The target was a DUF4440 domain-containing protein from Acidobacteriota. Its binding site lay mostly along helices near the start of the chain, where a long hydrophobic stretch gave way to a mix of nonpolar and charged side chains. The binder was a 93-residue minibinder.

Target sequence: MRAMVMNAAVCLLALACARAQSGNSDINAQQTKLIVLERLWNDAQVHRDWRALEALVADRFVNTEYDGEISDRDKFLSDIKDPEFKPSLMNIRDVKVNVYRDTAVVTGIYQTKGTYSGKAYEHVGRFTDTWIFENGKWLCVASHTSLLKK

Starting binder: SEEERRRRLKERMERFYEELIEQLRLVFSEEELEVIKRYLEYALEEAGPKSFEEFYMVLFITVADLLKDAGFDLDPDSDFEAAFDFDFDLDLD

Folding the sequences together gives this model.
């Protein structure tokens, strides 16, 4: 009896998940999933969780920073491990997802704060991330950020 | 005993967490789910729940907010209220 009670809220979440999977909602379900992955992506960076990021980033990932610096997957993950990198906030809003079969382009506004080597930073800008669906999962293949005008 | 109560609480929390993960597995791949597990662990660390009710509420709200923020809606008039009232009443035993 008690185990059945403890599962009531989980059953409601399962109904929500099933609704995300249904109908013309293949696109809607993919859009929902990609928005979730973008939030997980940012949360992992705030916690400097390179293992979480490793699961979301494709082998030939390309990252372009707001200042034009380019990094591949190995450098991106290594930069996350840098003990001088101390993020405190990474948020996104106004997220829009465009799905093209097994490719998706996600855009939005991002805000980051923290310190690097003791120097405070805060950036507000736009991002464009490209994702590819491969082997039952979405992987980020490119991330590009640029600052909003001051 | 206090030790027995703590053990029972831990077992209840573990079963609930496992069921939640099984429902999320319907939507997410294993690799994506591992990232979600880390996300949930961070939410739990920040909240520091001290009872099963708090643990349950932290996880449920965290997942519901994650799905809602992604544009997926629960039906709050029937789904949420029924689940909340039902769980709350039975926790009184």
């Amino acid at each position: 009896m008690r185990a059945m009670v403890m599962n009531a809220a989980v059953c409601l979440l399962a109904l929500a998940c099933a609704r995300a999977q249904s109908g013309n909602s293949d696109i809607n379900a993919q859009q929902t999933k990609l928005i979730v992955l973008e939030r997980l992506w940012n949360d992992a960076q705030v916690h400097r969780d390179w293992r979480a990021l490793e699961a979301l980033v494709a082998d030939r990932f390309v990252n372009t920073e707001y200042d034009g610096e380019i990094s591949d997957r190995d450098k991106f993950l290594s930069d996350i491990k840098d003990p001088e990198f101390k993020p405190s906030l990474m948020n996104i809003r106004d997220v829009k997802v465009n799905v093209y079969r097994d490719t998706a382009v996600v855009t939005g506004i991002y805000q980051t704060k923290g310190t690097y080597s003791g120097k405070a930073y805060e950036h507000v800008g736009r991002f464009t991330d490209t994702w590819i669906f491969e082997n039952g999962k979405w992987l980020c293949v490119a991330s590009h950020t640029s600052l909003l005008k001051k | 005993s206090e030790e027995e109560r703590r053990r029972r609480l831990k077992e209840r929390m573990e079963r609930f967490y496992e069921e939640l993960i099984e429902q999320l597995r319907l939507v997410f791949s294993e690799e994506e789910l591992e990232v979600i597990k880390r996300y949930l662990e961070y939410a739990l660390e920040e909240a520091g729940p001290k009872s099963f009710e708090e643990f349950y509420m932290v996880l449920f709200i965290t997942v519901a907010d994650l799905l809602k923020d992604a544009g997926f809606d629960l039906d709050p008039d029937s789904d949420f209220e029924a689940a909340f009232d039902f769980d709350f009443d039975l926790d009184l035993d």

None of these binders was made or tested, and all structures and outcomes here are computed predictions.

In the starting model, the binder's first and third helices lay against target residues such as Ala9, Val10 and Leu13. Its second helix ran past the target's Leu40 toward Asp43, His47 and Asp49. At each step, a script made one or more substitutions in the parent sequence, meaning the best design up to that point, and the variant was compared with that parent.

Step 1 was Phe16Leu, and my guess from the prediction is that it left binding unchanged. In the binder's first helix, Phe16 had rested on the target's Val10, while the leucine leaned on Met6 instead. One hydrophobic contact replaced another, which suggests that the aromatic ring was not essential. The parent sequence was kept.

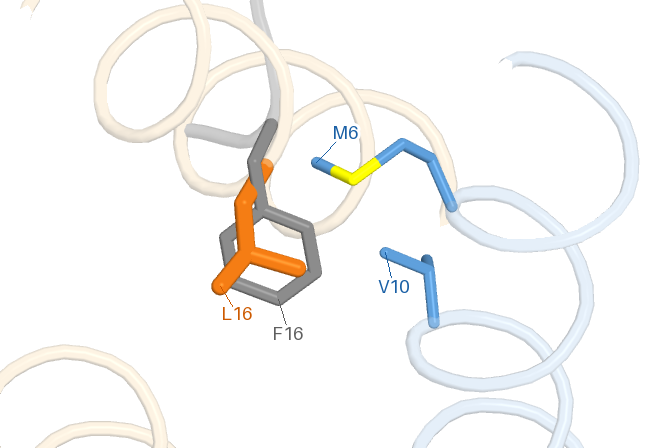
Phe16Leu beside target residues Met6 and Val10, with the old side chain in gray, the new one in orange and the target's residues in blue. Throughout, dashed lines are the polar contacts of just the one model drawn; the text follows the consensus of the predictions, so the two can differ.

In step 2, the Phe16Tyr/Phe86Tyr variant showed about the same predicted binding as the parent sequence. Phe16 had touched the target's Val10, and Phe86, in the binder's tail, had touched Ala8. With a hydroxyl added to each ring, the binder shifted and neither tyrosine held a steady contact. Those small nonpolar contacts seemed dispensable, but the pair offered no gain and was dropped.

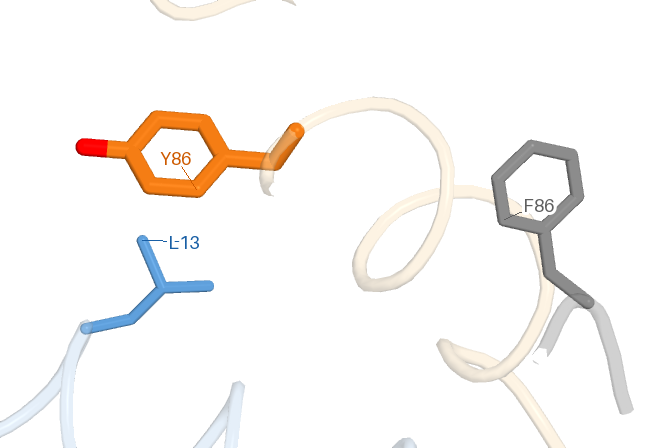
Phe86Tyr near the target's Leu13, with the old binder laid onto the new pose.

Step 3 put Tyr42Arg in the binder, making it likely a better binder than the parent sequence. From the second helix, Tyr42 had lain against the target's His47 and Asp49 and hydrogen-bonded to the latter. Arginine stayed against both and formed salt bridges with Asp43 and Asp49. A long, positively charged side chain can reach between neighboring carboxylates, which probably suited this acidic patch better than a neutral hydroxyl. The substitution was carried forward.

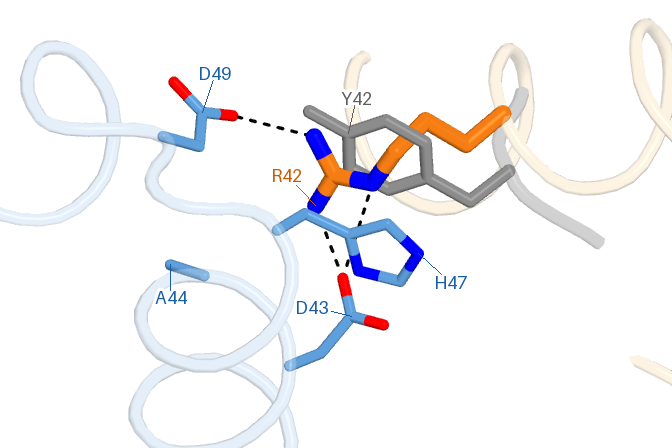
Tyr42Arg among target residues Asp43, Ala44, His47 and Asp49.

With Asp87Ser, in step 4, the binder was predicted to associate about as readily as the parent sequence. Asp87, in the tail, had only grazed the target's Val5. The serine had no lasting contact, and the pose moved. There was apparently little here to lose, and Asp87 stayed.

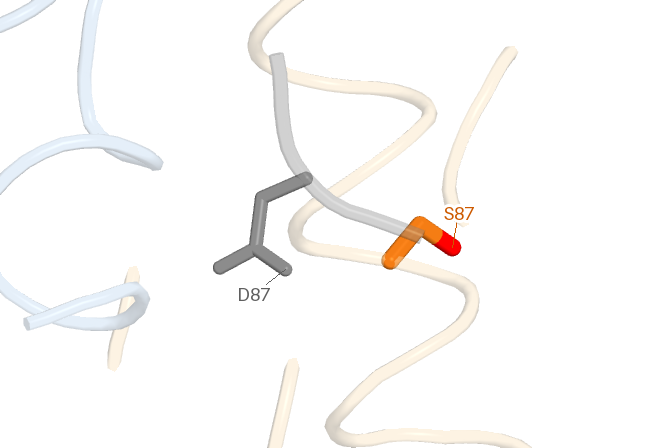
Asp87Ser, with the old binder laid onto the new pose and no target residue close enough to draw.

Step 5 was Phe28Tyr/Arg38Met, which I would expect from the modelling to weaken binding greatly. Phe28, in the loop after the binder's first helix, had sat against the target's Lys33 and Val36. Arg38, in the second helix, had touched Ala52 and formed a salt bridge with Asp49. The variant could not be placed on the target with any confidence, so its contacts were unknown. Removing a positive charge from the acidic patch may have hurt, as may adding a hydroxyl beside Val36, but the two effects could not be separated. Both substitutions were discarded.

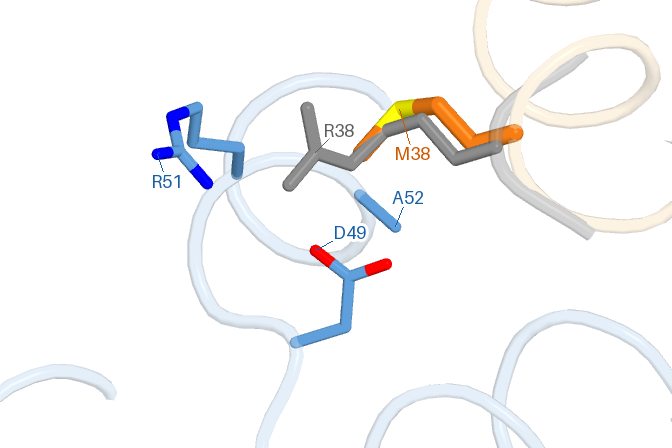
Arg38Met with target residues Asp49, Arg51 and Ala52.

In step 6, the Glu31Asp/Asp69Trp variant showed essentially unchanged binding in the model. The shorter acid at position 31, in the second helix, kept the salt bridge to the target's Lys137. At loop position 69, tryptophan gave up aspartate's salt bridge with the target's Arg39 and spread over Ile35, Arg39 and Ile92. Elsewhere, the binder's Asp79 gained contact with the target's Leu12, while its Asp65 lost a backbone hydrogen bond with Arg39. New packing may have offset the lost polar interactions. The parent sequence remained in place.

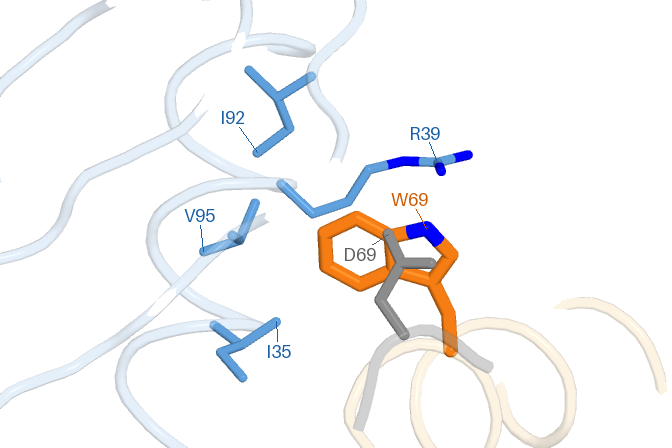
Asp69Trp next to target residues Ile35, Arg39, Ile92 and Val95.

Step 7 put Val35Met in the binder, leaving it likely on par with the parent sequence. Methionine occupied the same hydrophobic patch as this second-helix valine, formed by the target's Leu40, Ala52 and Leu56, but the binder moved. Its Ile36 reached the target's Val36, and its Lys68 gained a backbone hydrogen bond with Arg39. Against that, its Glu31 and Glu32 stopped packing against Lys137, Glu32 lost its hydrogen bond to the Trp138 backbone, and Arg38 came near the like-charged target Arg51. The longer side chain seemed to rearrange the interface without improving it, so valine was retained.

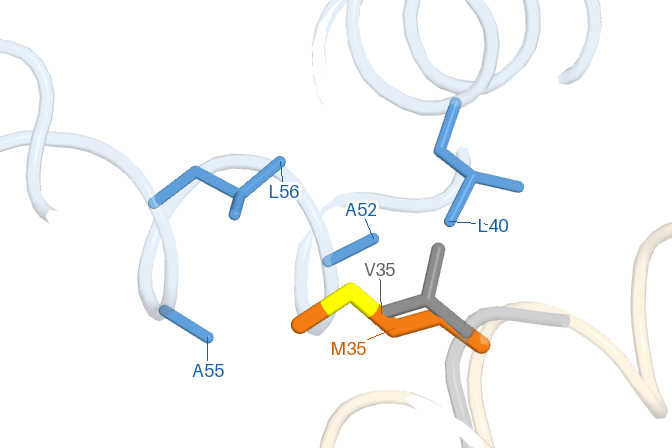
Val35Met against target residues Leu40, Ala52, Ala55 and Leu56.

With Leu67Phe, in step 8, the binder was expected to associate more readily than the parent sequence. Leu67, in the third helix, had touched the target's Leu13 and Cys17, whereas phenylalanine reached Ala20, Thr32 and Val36. The binder's Leu24 picked up Cys17, and its Val27 met Gln21. Around the target's Arg39, a backbone hydrogen bond passed from the binder's Asp65 to Lys68, and Leu66 lost its packing. The broad ring plausibly filled the space between the target's helices better, while a neighbor covered some of the surface it had left. Phe67 joined the parent sequence.

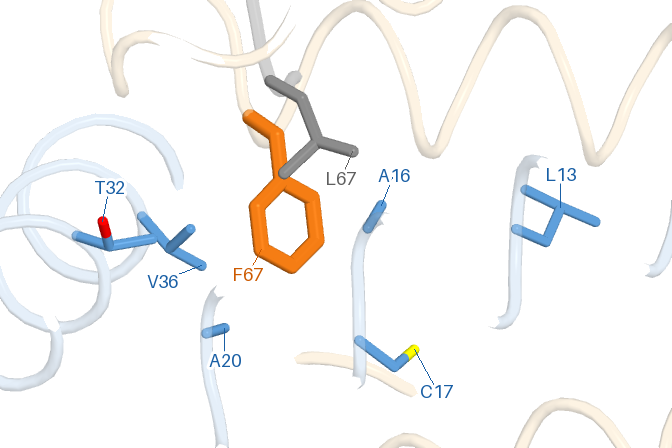
Leu67Phe among target residues Leu13, Ala16, Cys17, Ala20, Thr32 and Val36.

Step 9 was Asp65Glu/Asp69Asn, and the prediction was that it strengthened binding. Position 65, in the third helix, only brushed the target's Arg39 with either acid. Asn69 gave up the salt bridge to Arg39 and made just glancing contact with it and Ile35. The pose shifted, and the binder's Leu66 gained a backbone hydrogen bond with Arg39, while its Lys68 stopped packing on that arginine and its Phe52 left the target's Met6. These contacts did not clearly explain the gain, and neither substitution could be credited alone. Both were carried forward.

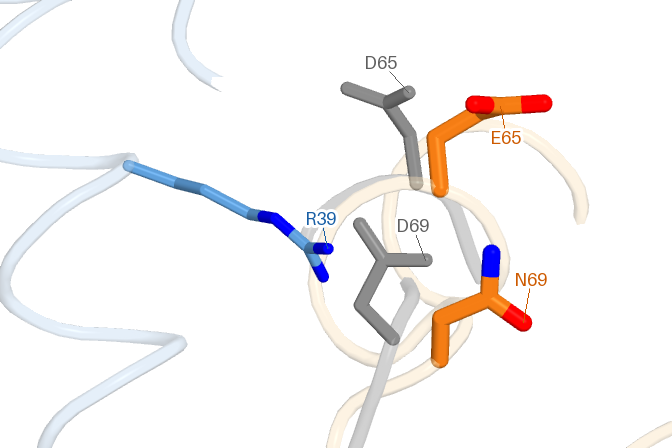
Asp65Glu/Asp69Asn beside the target's Arg39.

In step 10, the Arg42Ala variant showed sharply reduced predicted binding. Alanine's methyl group could neither pair with the target's Asp43 and Asp49 nor reach His47. The position lost steady contact with the target, and the binder shifted. The order at position 42 was therefore arginine over both tyrosine and alanine, consistent with a need for reach and positive charge. Arg42 was kept.

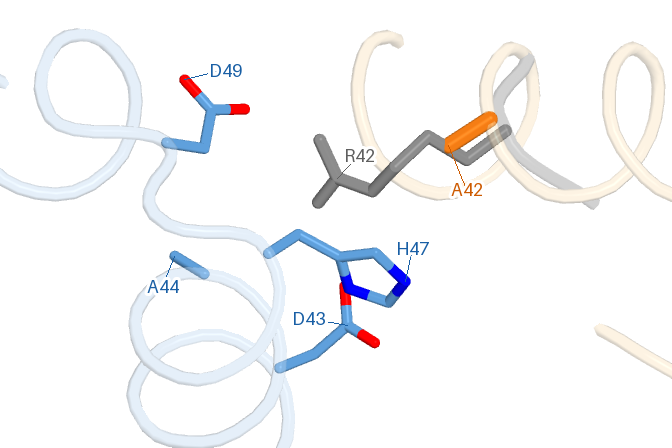
Arg42Ala with target residues Asp43, Ala44, His47 and Asp49.

Step 11 put Leu26Lys in the binder, giving a design likely comparable to the parent sequence. Near the end of the first helix, Leu26 had been in only marginal contact with the target's Gln21. Lysine lay more fully against it but formed no salt bridge, as glutamine carries no charge. The extra contact apparently counted for little, and the substitution was not adopted.

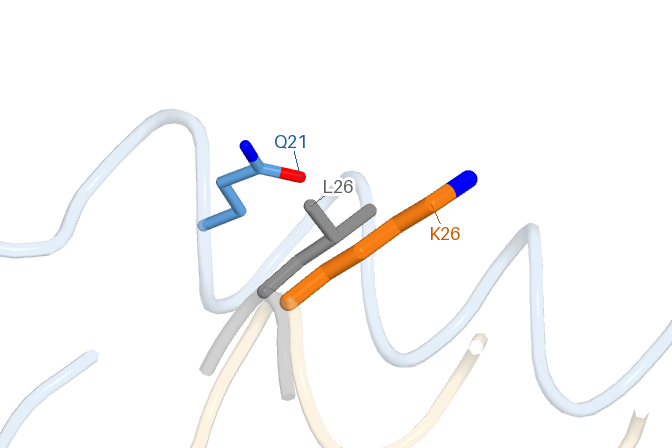
Leu26Lys next to the target's Gln21.

With Asp93Phe, in step 12, the binder was modelled as associating no more or less readily than the parent sequence. Neither side chain, at the very tip of the tail, engaged the target consistently. The binder's Phe52 did regain contact with the target's Met6, to no evident benefit. An aromatic ring has little to offer without a surface to cover, and Asp93 stayed.

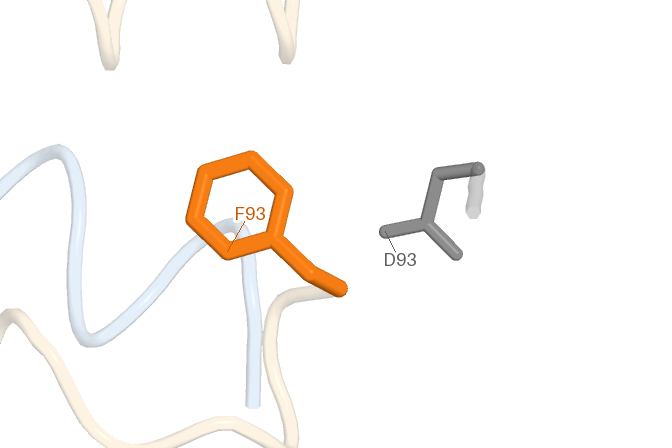
Asp93Phe, with the old binder laid onto the new pose and no target residue near enough to show.

Step 13 was Asn69Ile, and my reading of the prediction is that it weakened binding. Where asparagine had skimmed the target's Ile35 and Arg39, isoleucine pressed against Arg39. The pose changed, and the binder's neighboring Lys68 lost its backbone hydrogen bond with that arginine. Hydrophobicity alone was an unlikely cause, since tryptophan had been tolerated here in step 6, albeit in a different sequence. Isoleucine branches close to the backbone and may have disfavored the loop shape needed for that hydrogen bond. Asn69 was retained.

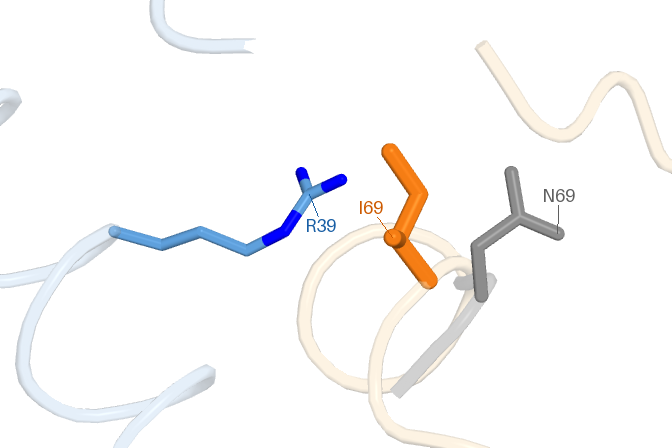
Asn69Ile beside the target's Arg39.

In step 14, the Leu26Ile variant showed little change in computed binding. Isoleucine lost even leucine's faint contact with the target's Gln21, and the binder moved. With leucine, lysine and isoleucine all faring alike, this side chain seemed to contribute little. The parent sequence was unchanged.

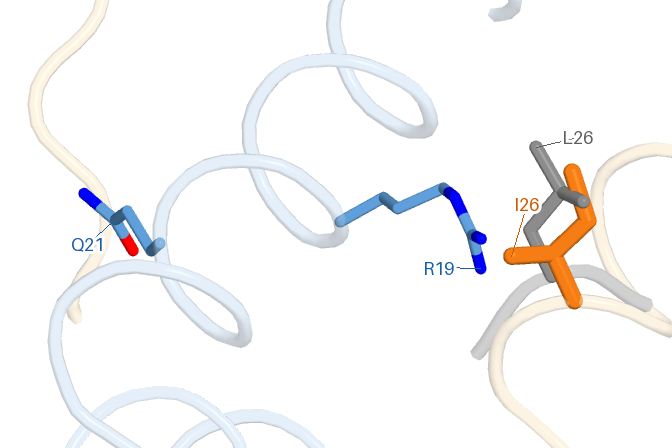
Leu26Ile near target residues Arg19 and Gln21.

Step 15 put Val27Met in the binder, making it likely a stronger binder than the parent sequence. At the end of the first helix, Val27 had touched the target's Cys17, Ala20 and Lys33. Methionine kept Cys17 and Lys33, along with a backbone hydrogen bond to Lys33, and exchanged Ala20 for Thr32. Its longer, flexible side chain may have fitted better between the target's helices, near the surface that the binder's Phe67 covered. The substitution was kept.

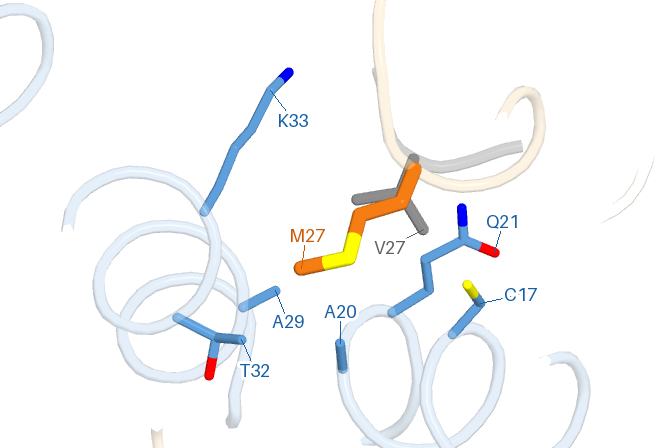
Val27Met among target residues Cys17, Ala20, Gln21, Ala29, Thr32 and Lys33.

The best design overall carried Val27Met/Tyr42Arg/Asp65Glu/Leu67Phe/Asp69Asn. It was predicted to bind far better than the starting design, and its interface was modelled with confidence.

Final binder: SEEERRRRLKERMERFYEELIEQLRLMFSEEELEVIKRYLERALEEAGPKSFEEFYMVLFITVAELFKNAGFDLDPDSDFEAAFDFDFDLDLD

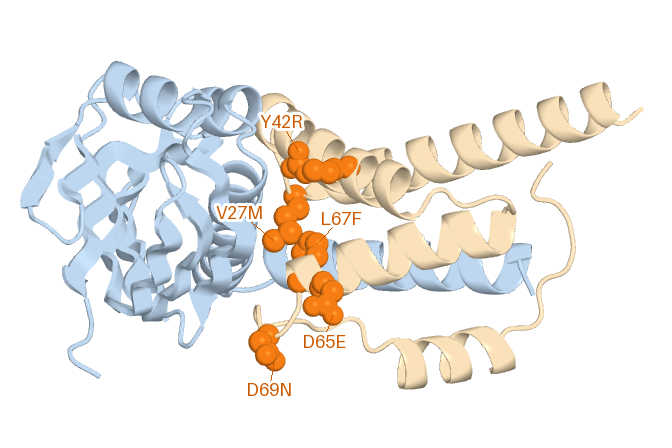
The final complex, with the target in pale blue, the binder in pale orange and the side chains that differ from the start as orange spheres.

Taken together, the predictions favored a binder that met the target's acidic patch with long, positive side chains. The clearest case was the binder's Arg42, paired with the target's Asp43 and Asp49, with the binder's Arg38 also reaching Asp49. They also favored roomy hydrophobic residues around the target's Cys17, Thr32 and Val36, namely methionine at binder position 27 and phenylalanine at 67, with Phe28 alongside. Valine at binder position 35 was enough for the patch around the target's Leu40. In the final model, the binder's Glu32 paired with the target's Lys33, and its Leu66 and Lys68 made backbone hydrogen bonds with Arg39, in a stretch where Glu65 and Asn69 were favored as a pair.

The predictions argued against cutting binder position 42 back to alanine, placing isoleucine at 69, or combining Phe28Tyr with Arg38Met. They gave little reason to adjust positions 16 and 26 or the tail, where the substitutions tried made no clear difference.